# Redesigning a helical minibinder, trial by trial

The starting design is a 65-residue minibinder that lays its second helix across the strands of its target, a protein of the polyketide cyclase / dehydrase and lipid transport family.

Target: MKKIILSLLMLTSFSAYKANAQMGAAQKVKWDIEKEADINMELDAVWDVFQNNELLKKASDGYVSAIEVIDANMPISRKIGFSNGGNRLENITQNEAHNKLIAIDFVDSNLPKGIKAAQYAIFFKANGSKTNVKWRALVSGDSDAKQALVKQLTAEFDSYAAGLEKMTKKSIPAVRMN

Starting design: QKARRRFLRQLYQQFLRLLQRVEKASQSSGASAAEKKRFKRIRSRAVSFLFILDYMLDEMEEEEQ

The predicted pose of the binder on its target:
């Protein structure tokens, strides 16, 4: 089974790609979330926030109420609790320090009703002394369930971007003309 | 480099096609529980590659502008 699947991947992918490239414009994934933020914080500092569960929870500025590590070995399993109620079990499937990439899968046994699968990734890139952070997500499921999860994930990602900006402002000394 | 960009686009299309086929196969009423589980693992890997390839291709498109 595995050998047949791998062989099929190589053969069908090569042939299909050549035909598509010759016939017209390449297709693109329709990501359900495409978020980008420029954070006034150095790359390693932003990366470290996402490596430390307590810092990440703090960066969510109250949106994430708890992060519990279930299994610390890769793929790392953790449970994310939200202040508005509910939780998510997720696996960190990639944590690539060289590429500054985090990839996360939702755990199947804890998927919201009507969701078949969900995954997201975070990319970090230096922009001088600042950091560009990109979030991308792909969600499969019933239309209403997908829309609800996309809304929740978007709010969560927005909370991280907003909280990171608060961290940069708190680190700036208060200079008063007293 | 044009040749590297073309190669990455080819690879991106391969994984996008794989994702589409696996999603269709996982919706089939004839697939066993074990087959559905295997398809989900393949889907996860394909999406992981598409995350990286999409990011790399976007970087190249920004540089061209």
């Amino acid at each position: 089974m595995k050998k047949i699947i791998l062989s099929l991947l190589m053969l069908t992918s090569f042939s299909a790609y050549k035909a598509n490239a010759q016939m017209g414009a390449a297709q693109k994934v329709k990501w359900d979330i495409e978020k980008e933020a420029d954070i006034n914080m150095e790359l390693d500092a932003v990366w470290d926030v996402f490596q430390n569960n307590e810092l990440l929870k703090k960066a969510s500025d109250g949106y994430v109420s708890a992060i519990e590590v279930i299994d610390a070995n890769m793929p790392i399993s953790r449970k994310i609790g939200f202040s508005n109620g509910g939780n998510r079990l997720e696996n960190i499937t990639q944590n690539e320090a060289h590429n500054k990439l985090i990839a996360i899968d939702f755990v199947d046994s804890n998927l919201p009703k009507g969701i078949k699968a969900a995954q997201y990734a975070i990319f970090f890139k230096a922009n001088g002394s600042k950091t560009n952070v990109k979030w991308r997500a792909l969600v499969s499921g019933d239309s209403d369930a997908k829309q609800a999860l996309v809304k929740q994930l978007t709010a969560e990602f927005d909370s991280y971007a907003a909280g990171l900006e608060k961290m940069t402002k708190k680190s700036i000394p208060a200079v008063r003309m007293n | 480099q044009k040749a590297r960009r073309r190669f990455l686009r080819q690879l991106y299309q391969q994984f996008l096609r794989l994702l589409q086929r696996v999603e269709k196969a996982s919706q089939s009423s004839g697939a066993s529980a074990a087959e559905k589980k295997r398809f989900k693992r393949i889907r996860s890997r394909a999406v992981s590659f598409l995350f990286i390839l999409d990011y790399m291709l976007d970087e190249m498109e920004e540089e061209e502008q």

On binder helix 1, Y12, Q13 and L16 meet the target loop Q27 to V29. On helix 2, F51 rests among target W31, Q119, Y120, A121 and R136, with salt bridges on either side. All structures and binding effects here come from computation rather than measurement. Each trial alters the parent, the best design so far.

## Trial 1

Problem: What does Y55N do to affinity for the target?

Solution: It raises predicted affinity. The smaller asparagine on helix 2 keeps the tyrosine's contact with target F123, while the binder shifts and its E59 leaves target K125. The ring seems dispensable, though the contacts do not explain the gain. This variant becomes the parent.

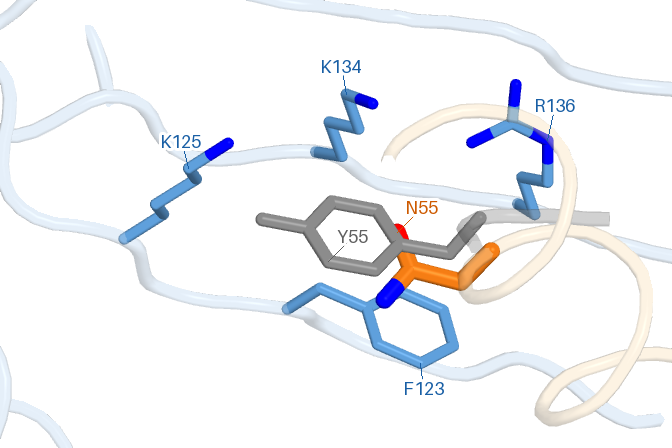
Y55N with target F123, K125, K134 and R136, showing the old side chain in gray, the new in orange and the target's residues in blue. These views use one predicted model apiece and draw its polar contacts as dashes; some don't hold up in repeat predictions, and the text doesn't count them.

## Trial 2

Problem: Does L50I+N55D strengthen the binder's hold?

Solution: No, predicted binding gets far weaker. The binder shifts, and I50 only grazes target V29 and W31, where leucine sat snugly. D55 keeps target F123 and adds a salt bridge to K125, which does not rescue the pair. The parent stays.

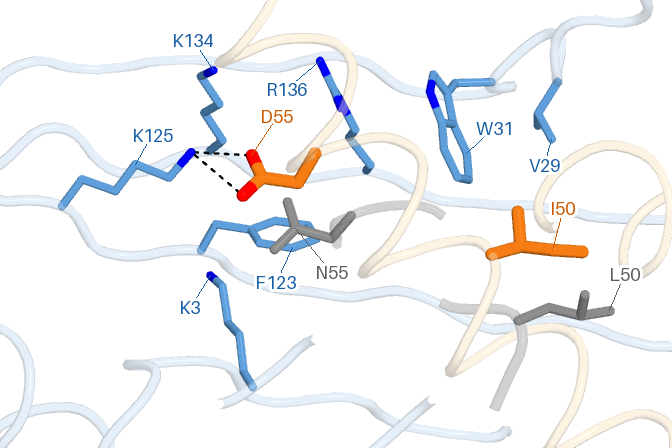
L50I+N55D with target V29, W31, F123 and K125.

## Trial 3

Problem: If we swap in R9K+F51E+E61P+E62D, does the binder hold on any differently?

Solution: Yes, it is predicted to lose much of its hold. E51 keeps only target W31 and A121, and D62 drops the parent's salt bridge to target K125. Binder positions 9 and 61 make no lasting contact either way. A charge in the central patch is a plausible cause, although proline may also disturb the helix. The parent stays.

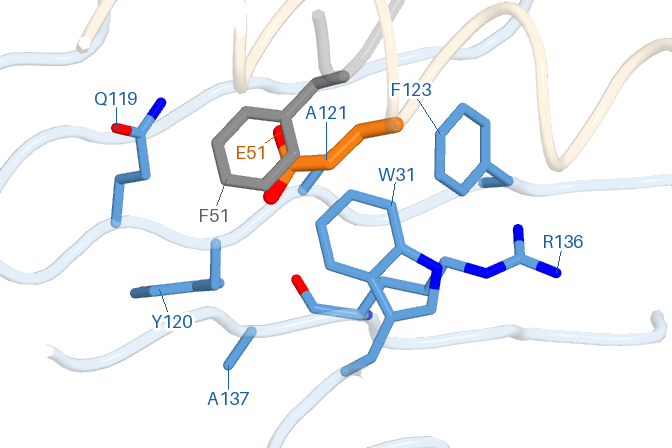
F51E with target W31, Q119, Y120, A121 and R136.

## Trial 4

Problem: What does R9E+Q10E do to affinity?

Solution: It leaves predicted affinity about the same. Neither helix 1 position engages the target before or after, which probably explains the tolerance. Elsewhere, binder R43 leaves target A117 and binder E62 nears the like-charged target E36. The changes are not kept.

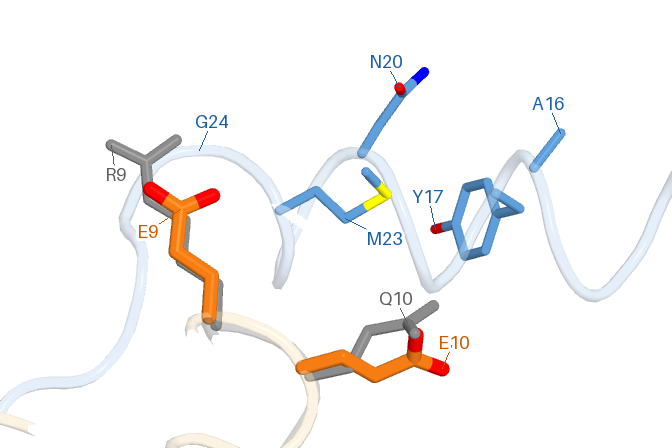
R9E+Q10E with target Y17, N20 and M23.

## Trial 5

Problem: Does S44K+F51M strengthen binding?

Solution: Yes, modelled binding is stronger. K44 trades serine's hydrogen bond to target D105 for a salt bridge with D108, and lies against Q119 while keeping its backbone hydrogen bond there. Flexible, nonpolar M51 retains the ring's target partners and adds A137. As the binder shifts, its I52 reaches target F123 and its R43 loosens from A117 and Q119. Either change could be responsible, and both enter the parent.

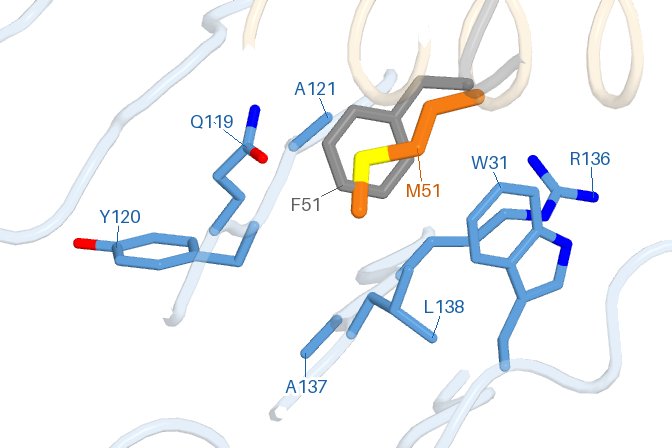
F51M with target W31, Q119, A121, R136 and A137.

## Trial 6

Problem: With Y12E+R43F+V47Q+D54Y, does the binder hold on any differently?

Solution: Yes, its predicted hold is far poorer. The variant cannot be placed reliably, so its contacts are unknown. In the parent, Y12 meets target K28 and V29, V47 covers Q119 and L138, and D54 bonds to K28, W31 and R136, while R43 only skims the surface. Disturbing so much at once probably undoes the fit. The parent stays.

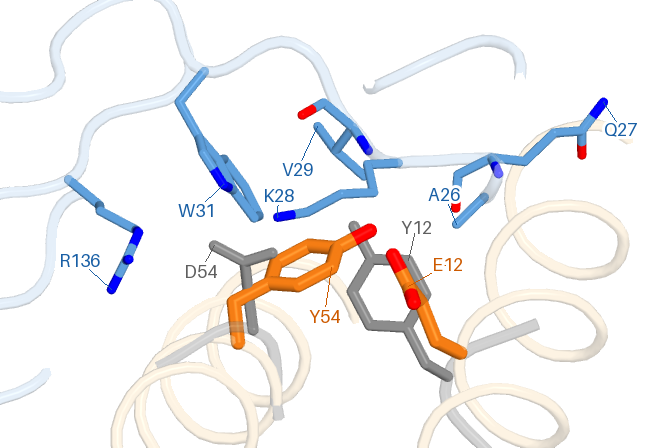
Y12E and D54Y, laid onto the parent's pose, with target K28, V29, W31 and R136.

## Trial 7

Problem: What does R9D do to affinity?

Solution: Computed affinity hardly moves. This helix 1 position has no lasting target partner with either charge, consistent with trial 4. The parent stays.

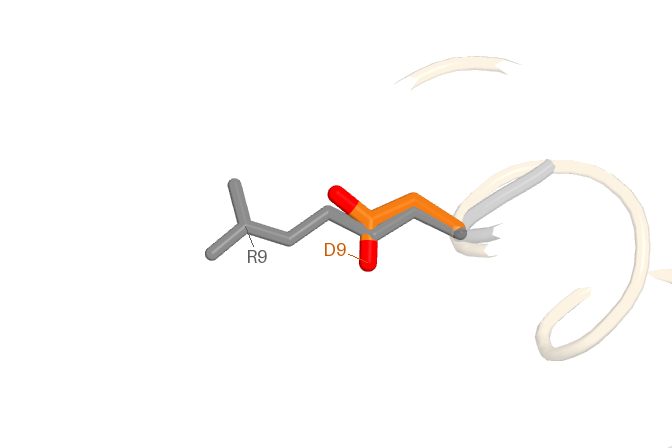
R9D, with the parent laid onto the new pose and no target residue near enough to draw.

## Trial 8

Problem: Does Q13V+M51S strengthen the binder's hold?

Solution: No, predicted binding gets weaker. Valine cannot make glutamine's hydrogen bond to the backbone of target Q27, and little S51 reaches only target W31. The binder shifts, and its D54 loses the salt bridge to target R136. Serine probably underfills the central patch, but both changes may contribute. Neither is kept.

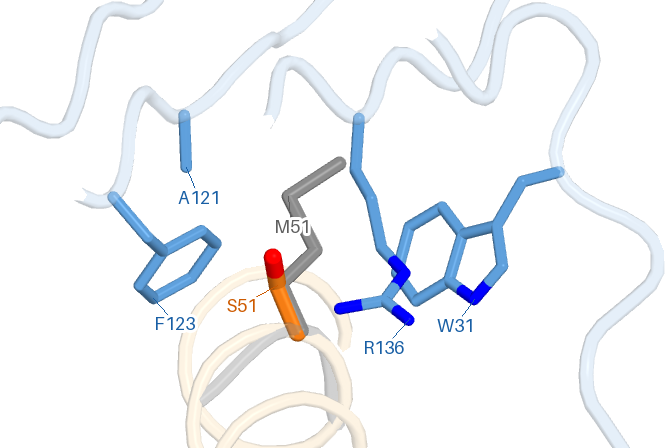
M51S with target W31, A121, F123 and R136, the parent laid onto the new pose.

## Trial 9

Problem: If we swap in I52S+D54N+N55D+E59D, does the hold change?

Solution: Yes, it is expected to be far weaker. S52 nearly loses isoleucine's hydrophobic contact with target L101 and F123. Neutral N54 still hydrogen-bonds to target W31 but gives up salt bridges to K28 and R136. D55 and D59 pair with target K125 as binder E62 lets go of it. The losses seem to outweigh these new pairs, and the parent stays.

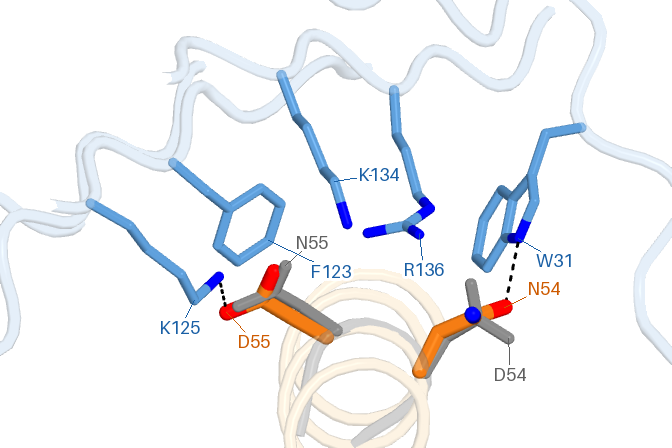
D54N and N55D with target W31, F123, K125 and R136, the parent laid onto the new pose.

## Trial 10

Problem: What does L50F+N55V+E59Q+E62R do to affinity?

Solution: It sharply reduces predicted affinity. F50 and Q59 keep their respective target partners, W31 and K125, and V55 touches K134 and R136 as well as F123. R62 pairs with target E36, but abandons the salt bridges to K125 and K134 and puts positive charge beside K134. In the shifted pose, binder D58 also loses its bridge to R136. Poorer charge matching may be the cause. The parent stays.

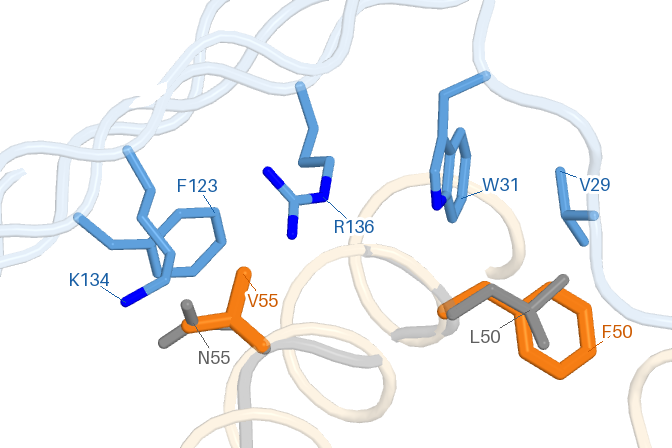
L50F and N55V with target W31, F123, K134 and R136, the parent laid onto the new pose.

## Trial 11

Problem: Does L11N strengthen binding?

Solution: No, modelled binding stays roughly where it was. Neither leucine nor asparagine at this helix 1 site keeps contact with the target, so there is probably little to gain or lose. The change is not kept.

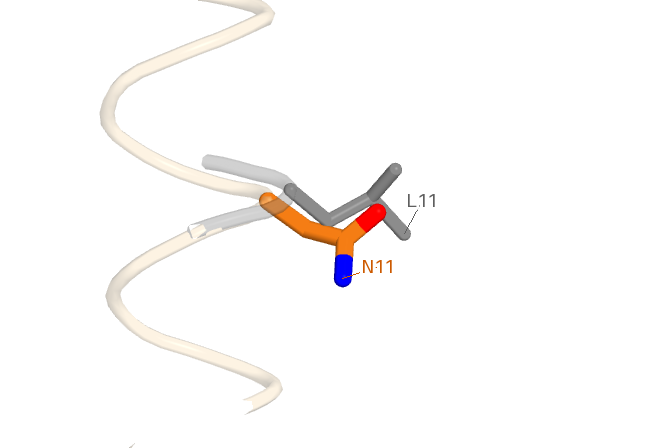
L11N, with no target residue close enough to show.

## Trial 12

Problem: With L16M+R43Q+M51R+E59D, does the binder hold on any differently?

Solution: Yes, its predicted hold falls steeply, and no trustworthy placement emerges. In the parent, L16 touches target Q27, E59 touches K125, R43 makes only glancing contact, and M51 fills the central patch. Arginine there would bring positive charge near target R136, a plausible penalty that this trial does not isolate. The parent stays.

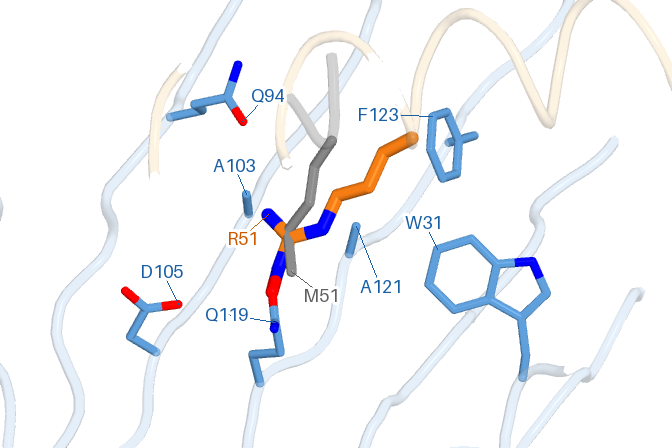
M51R with target W31, D105, Q119, A121 and F123.

## Trial 13

Problem: What does Y12L+L16M+I52D+E59A do to affinity?

Solution: It greatly lowers computed affinity. In a shifted pose, L12 touches target V29 without tyrosine's hydrogen bond to its backbone, and M16 moves from Q27 to V29, W31 and L138. Charged D52 leaves target L101 and scarcely reaches F123, while A59 loses K125. The new nonpolar contacts apparently cannot cover these losses. The parent stays.

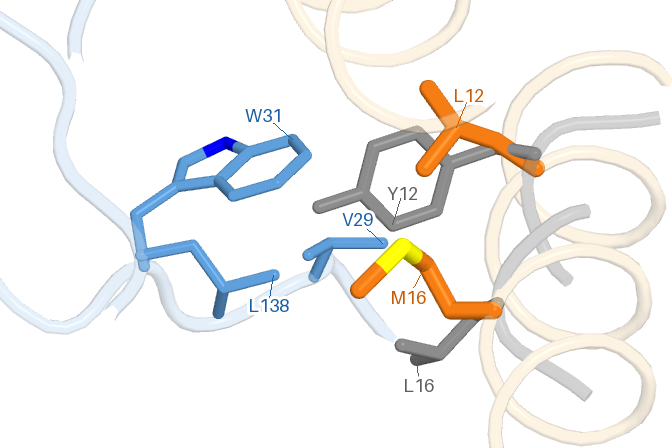
Y12L and L16M with target V29, W31 and L138, the parent laid onto the new pose.

## Trial 14

Problem: Does K44R+L50R strengthen the binder's hold?

Solution: No, predicted binding is much weaker, and the pose is too uncertain to read. In the parent, K44 pairs with target D108 and L50 leans on target W31. K44R preserves charge, so the new charge at position 50 is the likelier cause, though neither is tested alone. The parent stays.

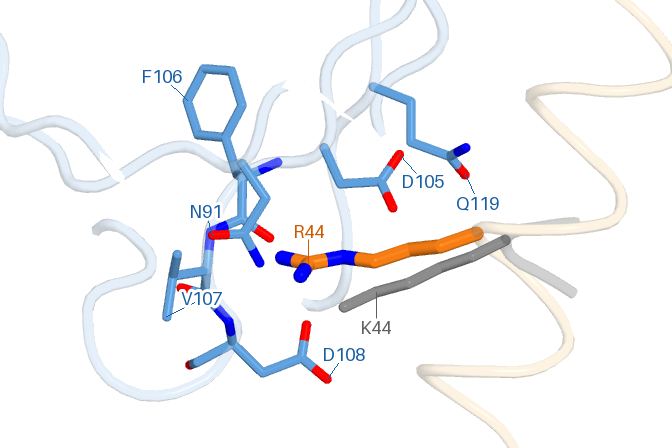
K44R, laid onto the parent's pose, with target D105, D108 and Q119.

## Trial 15

Problem: If we swap in L8V+L19K+S48T+D58E, does the hold change?

Solution: Yes, the binder is predicted to hold on better. The longer E58 forms salt bridges with target K134 and R136, where aspartate reached only R136. T48 keeps serine's hydrogen bond to target Q119, K19 newly brushes L138, and position 8 stays out of contact. Meanwhile, binder L50 leaves W31, I52 leaves F123, and D54 loses its bridge to R136. Glutamate's reach may help, but the gain belongs to the set, which is kept.

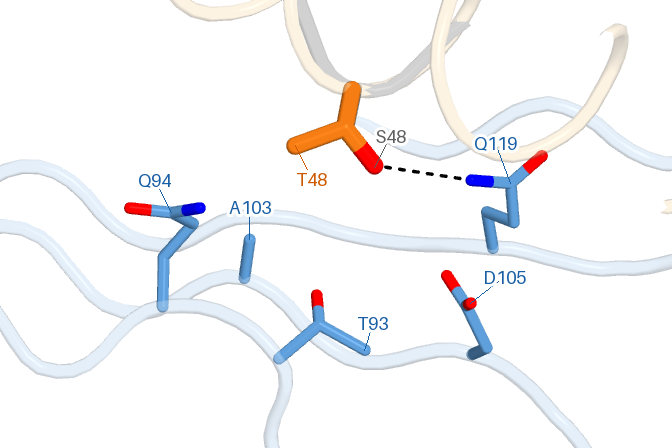
S48T with target T93, Q94, D105 and Q119, the parent laid onto the new pose.

## The resulting design

The best design carries L8V+L19K+S44K+S48T+F51M+Y55N+D58E. It is predicted to bind far better than the start, with a confidently modelled interface.

Final design: QKARRRFVRQLYQQFLRLKQRVEKASQSSGASAAEKKRFKRIRKRAVTFLMILDNMLEEMEEEEQ

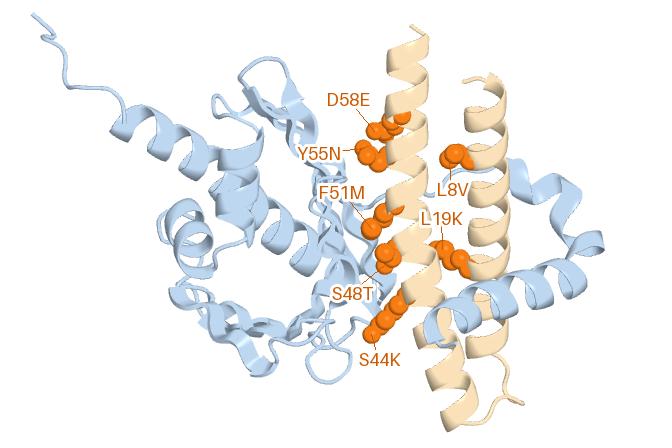
The final complex, with the target pale blue, the binder pale orange and side chains that differ from the start as orange spheres.

## What this target wants

The predictions favor a helix with a nonpolar middle: a sizeable hydrophobic side chain such as methionine at binder position 51, V47 against target Q119 and L138, and I52 against L101. Around it, they favor matching charges, with binder K44 facing target D108, E58 facing K134 and R136, and E62 facing K125. Asparagine is preferred to tyrosine at 55.

Hydrogen bonds complete the modelled fit, from binder T48 to target Q119, D54 to W31, N55 to K134, and Y12 and Q13 to the loop backbone. Binder positions 9 to 11 appear indifferent to the changes tried.

The predictions disfavor variants with charged or tiny residues at 51, polar ones at 52, positive charge at 62, or replacements for Y12, L50 or D54. All these changes come bundled with others, so their individual costs remain inferences.